# Editing an antibody against an ASCH domain

Target, an ASCH domain-containing protein from the Terrabacteria group: MTTQNENNTLPPKTCSVERLVTVEADVKKVLSGEKTATRRNGRYADPGEIMTLEGRQFVVDKVYSQSLGELTDDDARREGFETVEEYKQSILSYHPGMPWLPQMRVWVHEFRPVEA

Starting antibody Fv: VH: QVQLPESGPRLVKPSETLSLTCSVSGESISLEYAIWTWIRQHPGKGLEWIGNILNDGSTYYSPSLKTRLTISIDTSKNQFYLRLNSATAADTAVYYCARRHYNDDEDDEDDLASAVWGQGTTVTVSS VL: DIVMTQSPLSLPVTPGEPASISCRSSQSVPDFLGWGFLDWYLQKPGQSPQLLIYLNSLRASGVPDRFSGSGSGTYFTLKISRVEAEDVGVYYCMQDRRGIWTFGQGTKVEIK

A model of the two together, with the target as the first chain:
């Protein structure tokens, strides 16, 4: 039911947790522990949802928004890169003519492995 | 105010080169993150992309036209150009130039992208 | 080569009613953090095309909020929540895949 307090304070999901991490290189980074967060243009998961990658489970702990201009090197490290610049290039390198748009808002999904 | 008038011969004979100029006014053709584009529309048909040129000179061409196509830019004249070799009647269309732009200025909160189109020029390929 | 298929090709509408146009791509449309590289353009009768929606879901300047775009992967939708007489024309989707642009064939919207 939609009366739950936690769900009522967040905008509706725009996609599903199965779509949160799909690129092979990113999946490998999550499995290795290098990547503990993913940014998307909307909410793909509620806090507490389980992301399953190659049979291994990860719980989404935190879901919040930020602008692309707010990214720090710590944010990039959670995405599996050393610096914001490396993260930008990983996203923009195949999109000719697209700048980094600092005013755009994204949803951050932080996650951790579920102990087996 | 940005305007993109197209100019060039309106009648082209078969086997000759179709050549058009897009003259950019109201902004610099060196505008960062601008994509300078040629698009055409055959009589009674939809839009067909021809190709793009970016400020660094990189070109991207429609696969169906690539072997006949050259797009170039002259920043000193604030113009970009279309050359389509070996014209046939199938090249008869309205030709548009356009500019697609991403605005990375943090002070412009709402308008992240824009497009400006020329008015179009009809080119007929006929003997 | 990529093929973009719009449906319907002709869409007669009654003012005040919703309208919906779909666009299907033969290959997955690339995205930027979930924003698909897919634009919607409107060509009003006798005019050059104008940008309505970019990055799948963002409205261009001056475009009323009755226009919305959505979708992902290979299937995208433009919706007009309440059609007005000024909305007549031909609507095109367009994807940008690594710098190569592909238009759909167009959907003609006209008032009944």
């Amino acid at each position: 039911m939609t009366t739950q307090n936690e769900n009522n304070t967040l905008p509706p999901k725009t996609c599903s947790v199965e779509r949160l991490v799909t690129v092979e290189a990113d999946v490998k980074k999550v499995l290795s522990g290098e990547k503990t967060a993913t940014r998307r243009n909307g909410r793909y998961a509620d806090p507490g949802e389980i992301m399953t990658l190659e049979g291994r489970q990860f719980v989404v702990d935190k879901v919040y928004s930020q602008s692309l201009g707010e990214l720090t090197d710590d944010d990039a490290r959670r995405e599996g890169f050393e610096t914001v610049e490396e993260y930008k290039q990983s996203i923009l390198s195949y999109h000719p003519g697209m700048p980094w748009l600092p005013q755009m808002r994204v949803w951050v999904h932080e996650f951790r492995p579920v102990e087996a | 105010q940005v305007q993109l008038p197209e100019s060039g011969p309106r009648l082209v004979k078969p086997s000759e080169t179709l050549s058009l100029t897009c003259s950019v006014s109201g902004e610099s053709i060196s505008l960062e993150y601008a994509i300078w584009t040629w698009i055409r529309q055959h009589p009674g048909k939809g839009l067909e992309w021809i190709g793009n040129i970016l400020n660094d000179g990189s070109t991207y061409y429609s696969p169906s036209l690539k072997t006949r196509l050259t797009i170039s830019i002259d920043t000193s004249k604030n113009q970009f150009y279309l050359r389509l070799n070996s014209a046939t009647a199938a090249d008869t269309a309205v030709y548009y130039c356009a500019r697609r732009h991403y605005n990375d200025d943090e002070d412009d909160e709402d308008d992240l992208a824009s497009a400006v189109w020329g008015q179009g020029t009809t080119v007929t390929v006929s003997s | 080569d990529i093929v973009m298929t719009q449906s319907p090709l002709s869409l007669p509408v009654t003012p005040g009613e919703p309208a919906s146009i779909s666009c299907r791509s033969s290959q997955s449309v690339p995205d930027f953090l979930g924003w698909g590289f897919l634009d919607w353009y409107l060509q009003k009768p006798g005019q050059s095309p104008q940008l309505l929606i970019y990055l799948n879901s963002l409205r261009a300047s001056g475009v009323p909020d009755r226009f919305s775009g959505s979708g992902s992967g290979t299937y995208f939708t433009l919706k007009i929540s309440r059609v007005e007489a000024e909305d007549v024309g031909v609507y095109y989707c367009m994807q940008d895949r690594r710098g190569i642009w592909t238009f759909g064939q167009g959907t003609k919207v006209e008032i009944k």

The site combines the target's Tyr94–Met104 loop with Arg40, Asn41 and helical residues including Leu68 and Ile91. H: and L: mark the antibody's heavy and light chains, each numbered sequentially; unprefixed residues are the target's. All structures and binding effects here are computed, not measured. Each mutant is compared with the running best, initially the starting antibody.

## What do leucine in place of L:Phe37 and glycine in place of L:Arg98 do?

Prediction: affinity is higher, and this mutant becomes the running best. In CDR-L1, leucine keeps phenylalanine's His95 contact but loses Met98; in CDR-L3, glycine gives up packing on Tyr94. L:Leu55 gains Met104. Smaller side chains may let the loops settle, though neither edit is tested alone.

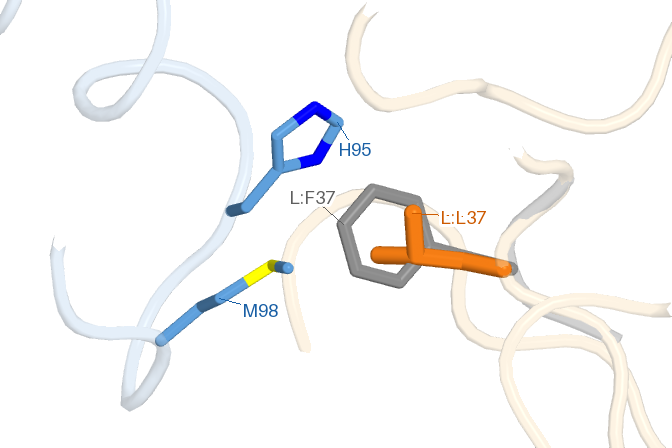
Leucine in place of L:Phe37 near His95 and Met98, with old side chain gray, new orange and target blue. Dashes in these pictures mark polar contacts in a single prediction; the description keeps to bonds found in a majority of the models.

## What about tryptophan in place of H:Asp104 and phenylalanine in place of L:Leu37?

Prediction: a much weaker binder is expected. Tryptophan extends CDR-H3's Pro99 contact to Met98, Leu101 and Met104, and phenylalanine regains Met98. However, H:Glu106 loses Pro102 and H:Leu112 loses Met104, suggesting the rings displace their neighbors.

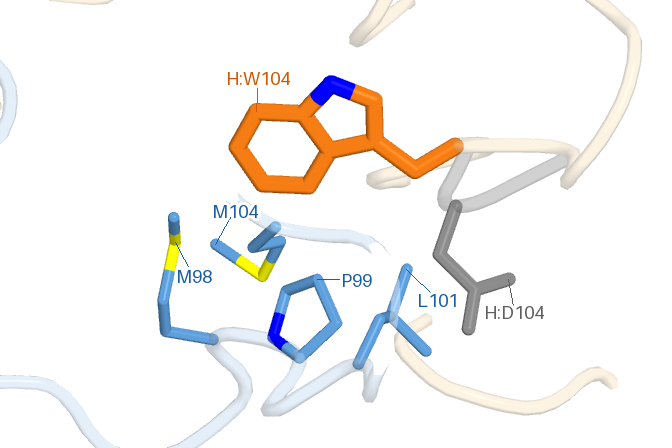
Tryptophan in place of H:Asp104, with Met98, Pro99, Leu101 and Met104.

## How do glutamine in place of H:Asn103 and aspartate in place of L:Leu33 fare?

Prediction: affinity is much lower. Glutamine loses CDR-H3's backbone hydrogen bond to Gln103. The pose shifts, and aspartate hydrogen-bonds to Arg40 and His95, abandoning leucine's Asn41 bond and packing on Leu68 and Ile91. Charge probably suits that greasy patch poorly.

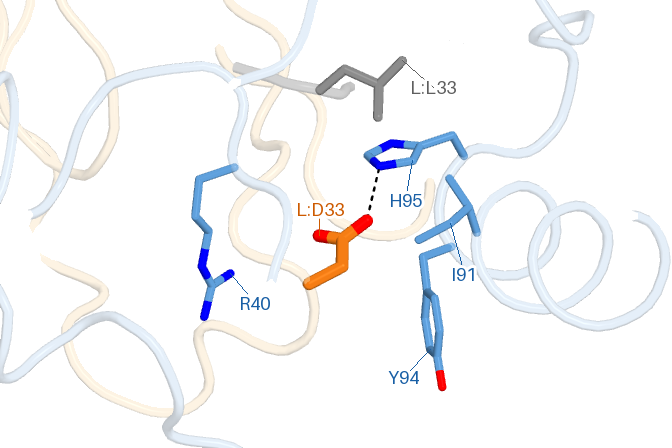
Aspartate in place of L:Leu33, with Arg40, Ile91, Tyr94 and His95.

## What follows from glutamate in place of H:Leu54 and tryptophan in place of L:Phe32?

Prediction: this mutant should bind much more weakly. Glutamate loses CDR-H2's packing on Pro96, and nearby heavy-chain contacts go too. Tryptophan reaches Pro99 and Met104 but leaves Leu68, so the larger ring may fit this hydrophobic cluster less well.

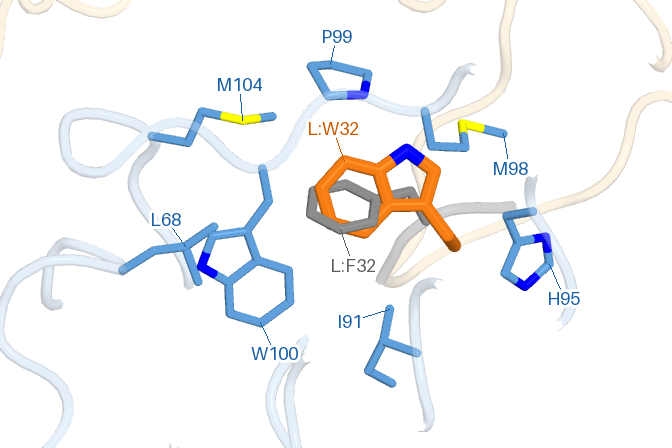
Tryptophan in place of L:Phe32, amid Leu68, Ile91, His95, Met98, Pro99, Trp100 and Met104.

## What do tyrosine in place of H:Leu112 and isoleucine in place of L:Leu55 do?

Prediction: affinity falls sharply. Tyrosine keeps CDR-H3's Gln103 and Met104 contacts and adds Leu101. In CDR-L2, isoleucine loses Met104 and only grazes Met98, perhaps because it branches nearer the backbone.

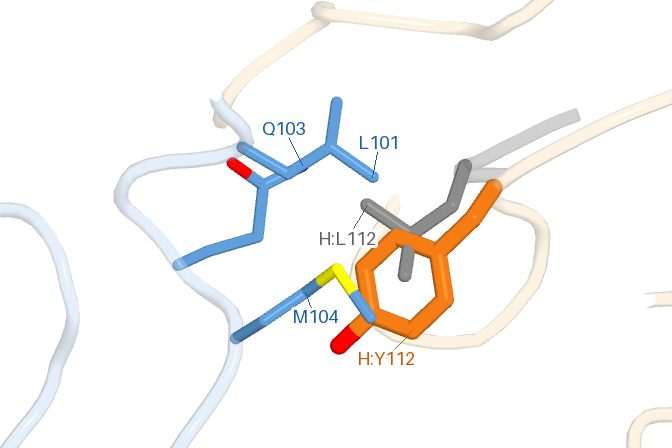
Tyrosine in place of H:Leu112, with Leu101, Gln103 and Met104.

## What about isoleucine in place of H:Tyr102 and leucine in place of L:Gly34?

Prediction: a much weaker binder is expected. Isoleucine holds Pro99 and Leu101 but loses Met98. Leucine keeps the Asn41 bond and adds packing on Ile91, His95 and Met104, yet the pose shifts, possibly to accommodate bulk where glycine had none.

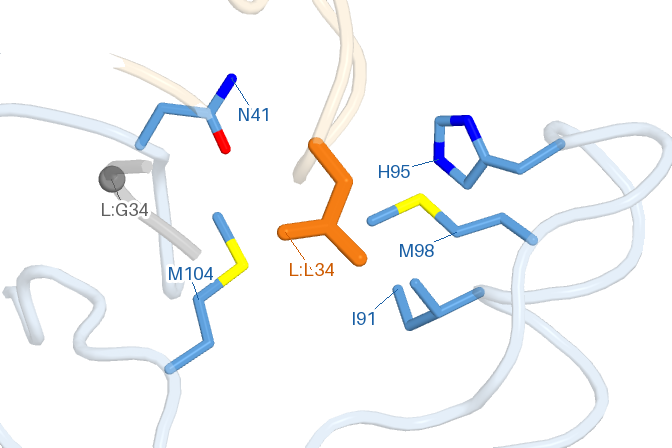
Leucine in place of L:Gly34, with Asn41, Ile91, His95, Met98 and Met104.

## How do valine in place of H:Ala113 and glutamate in place of L:Asp31 fare?

Prediction: this mutant is expected to be a stronger binder and becomes the running best. Neither alanine nor valine steadily touches the target from CDR-H3. Glutamate keeps the backbone hydrogen bond to His95 but loses the Arg40 salt bridge, while H:Tyr102 gains Gly97. These contacts do not clearly explain the gain.

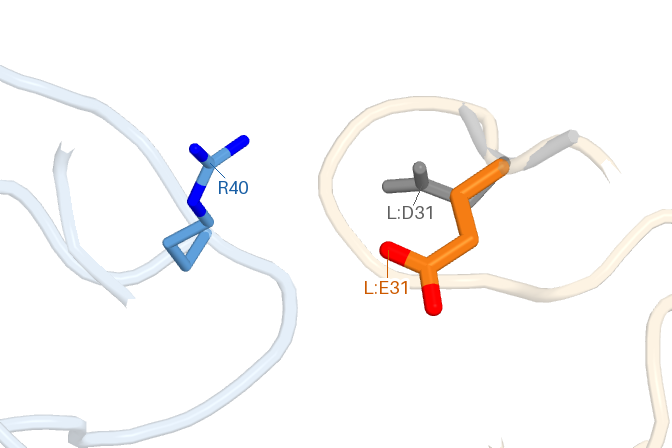
Glutamate in place of L:Asp31, with Arg40.

## What follows from proline in place of L:Leu37 and aspartate in place of L:Leu58?

Prediction: affinity is much lower. Proline scarcely reaches His95, and aspartate loses CDR-L2's faint Met104 contact. Heavy-chain packing on Gly97 also recedes; proline's rigid backbone may distort CDR-L1.

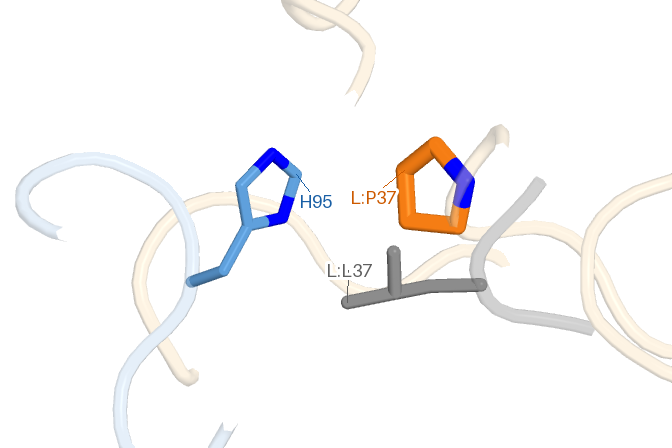
Proline in place of L:Leu37, with His95.

## What do asparagine in place of L:Leu33 and valine in place of L:Trp35 do?

Prediction: much weaker binding, with no reliable pose to inspect. Leucine packed on Leu68 and Ile91, and tryptophan on Asn41, Met104 and Val106. Removing so much hydrophobic surface plausibly unseats CDR-L1.

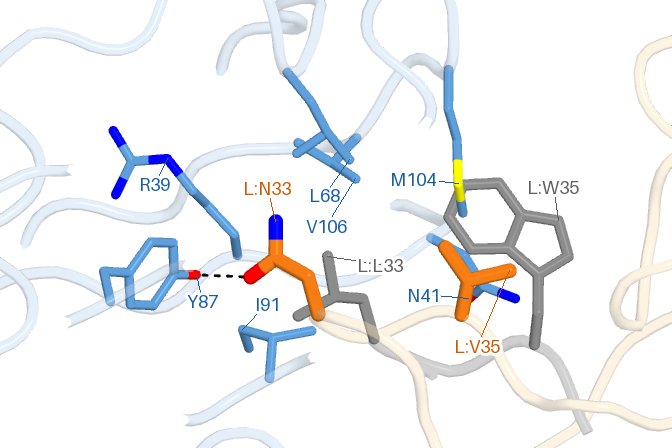
Asparagine in place of L:Leu33 and valine in place of L:Trp35, with Arg39, Asn41, Leu68, Tyr87, Ile91, Met104 and Val106.

## What about leucine in place of H:Ile35 and phenylalanine in place of H:Leu54?

Prediction: affinity is lower. Phenylalanine preserves packing on Pro96 and Gly97, but leucine loses CDR-H1's Gly97 contact, and H:Tyr102 loses Gly97 and Met98. Shape seems to matter here alongside hydrophobicity.

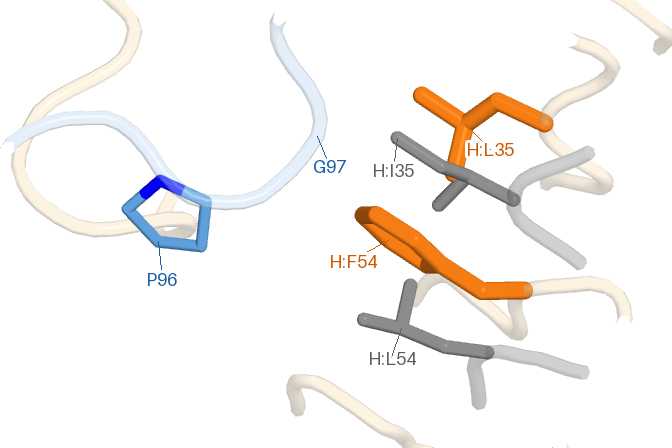
Phenylalanine in place of H:Leu54 and leucine in place of H:Ile35, with Pro96 and Gly97.

## How do threonine in place of H:Asn103 and glutamine in place of L:Glu31 fare?

Prediction: a weaker binder is expected. Glutamine retains the His95 bond without the charge. Threonine, like glutamine earlier at H:103, loses the Gln103 bond, suggesting asparagine's geometry suits this position.

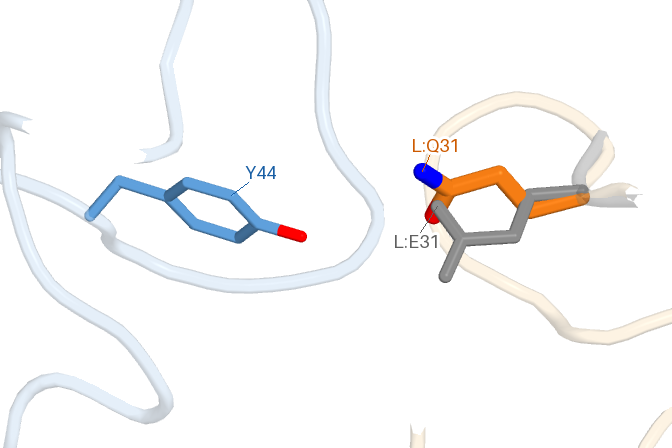
Glutamine in place of L:Glu31, with Tyr44.

## What follows from phenylalanine in place of H:Arg100 and asparagine in place of L:Leu58?

Prediction: affinity drops steeply. Neither residue at H:100, in CDR-H3, has steady target contact, and asparagine brushes Met104 as leucine did. The effect may be indirect: H:Leu54 loses Pro96, and H:Tyr102 loses Gly97 and Met98.

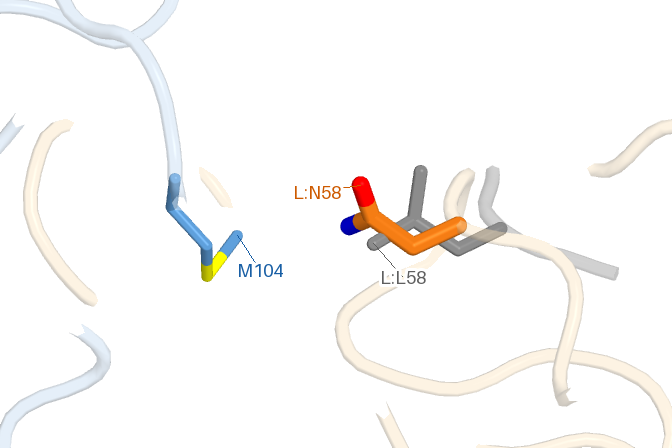
Asparagine in place of L:Leu58, with Met104.

## What do lysine in place of L:Pro30 and glutamate in place of L:Gly34 do?

Prediction: this mutant should be a much weaker binder. Lysine loses proline's light touch on His95. Glutamate trades the Asn41 backbone bond for one to Arg40 and approaches Asp26, probably a repulsive pairing. The pose shifts, as with leucine at L:34.

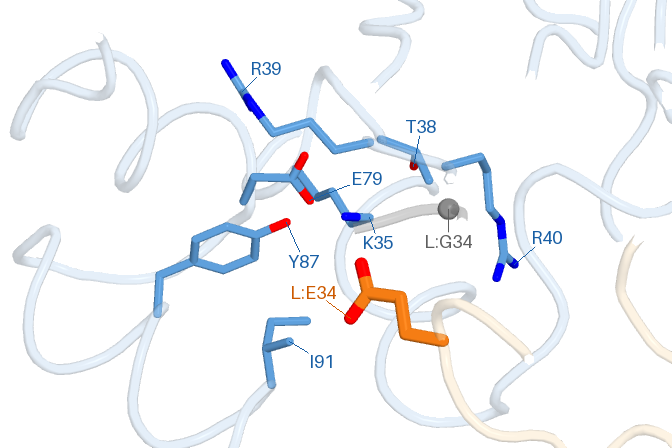
Glutamate in place of L:Gly34, with Lys35, Thr38, Arg39, Arg40, Glu79, Tyr87 and Ile91.

## What about threonine in place of L:Pro30 and alanine in place of L:Gly99?

Prediction: affinity is much lower. Threonine loses the marginal His95 contact, while alanine, in CDR-L3, still skims Pro96. H:Ile35 and H:Leu54 lose their packing. The original proline and glycine may help by shaping their loops.

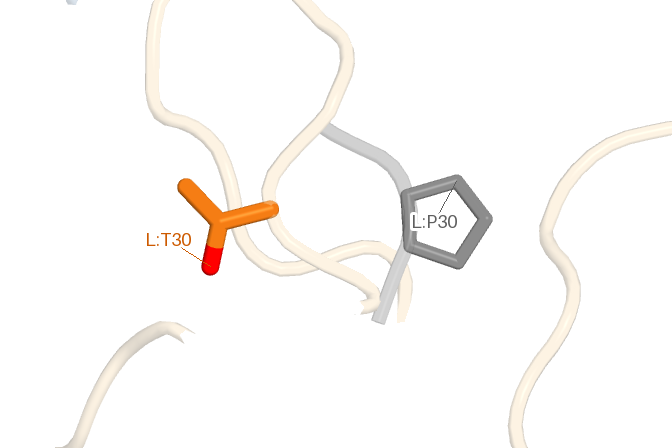
Threonine in place of L:Pro30, with no target residue close enough to draw.

## How do valine in place of H:Tyr33 and histidine in place of H:Ile35 fare?

Prediction: affinity is about unchanged, and the running best stays. In CDR-H1, valine keeps the Pro99 contact, while histidine keeps Gly97 and adds a hydrogen bond to Pro96's backbone. Losses at H:Tyr102 and L:Leu55 may offset that bond.

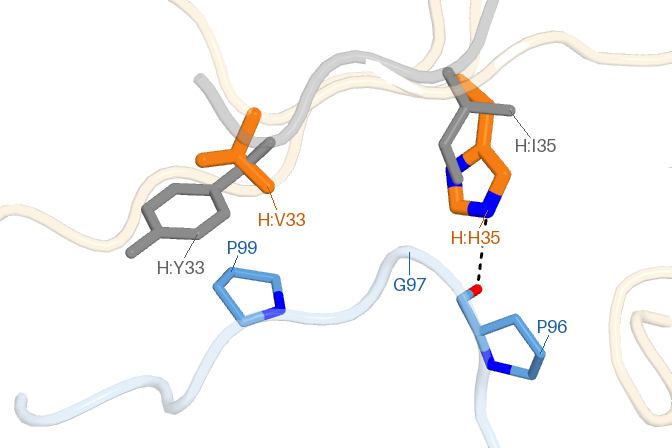
Histidine in place of H:Ile35 and valine in place of H:Tyr33, with Pro96, Gly97 and Pro99.

## What the target wants

The overall best carries L:Glu31, L:Leu37, L:Gly98 and H:Val113. Its modelled interface is confident, and its predicted affinity is much higher than the start's.

Final sequence: VH: QVQLPESGPRLVKPSETLSLTCSVSGESISLEYAIWTWIRQHPGKGLEWIGNILNDGSTYYSPSLKTRLTISIDTSKNQFYLRLNSATAADTAVYYCARRHYNDDEDDEDDLVSAVWGQGTTVTVSS VL: DIVMTQSPLSLPVTPGEPASISCRSSQSVPEFLGWGLLDWYLQKPGQSPQLLIYLNSLRASGVPDRFSGSGSGTYFTLKISRVEAEDVGVYYCMQDRGGIWTFGQGTKVEIK

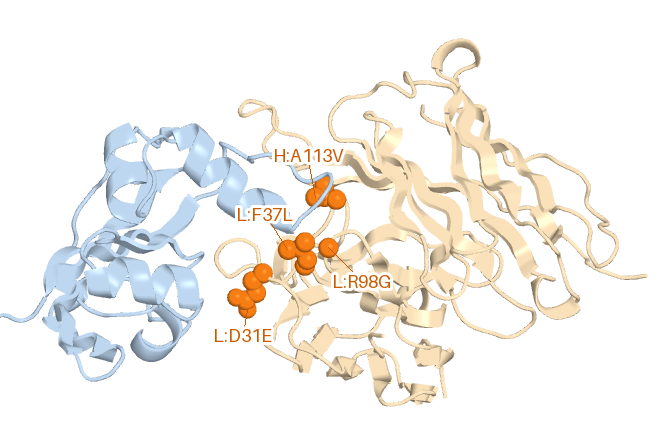
The final complex, target pale blue and binder pale orange, with changed side chains as orange spheres.

Because edits come in pairs, single-position preferences are inferences. The predictions favor a hydrophobic CDR-L1: L:Phe32 and L:Leu33 against Leu68 and Ile91, L:Trp35 against Met104 and Val106, and L:Leu37 against His95. They also favor acidic L:Glu31 and tiny L:Gly34, which make backbone hydrogen bonds to His95 and Asn41.

Along Pro96–Met104, they favor aromatic H:Tyr102, leucines at H:54, H:112 and L:55, and the short amide of H:Asn103. CDR-H1 tolerates some variation.

The predictions argue against charge at L:33 or H:54, bulk at L:34, larger rings added merely for more contact, and disturbing possible loop supports such as L:Pro30, L:Gly99 and H:Arg100.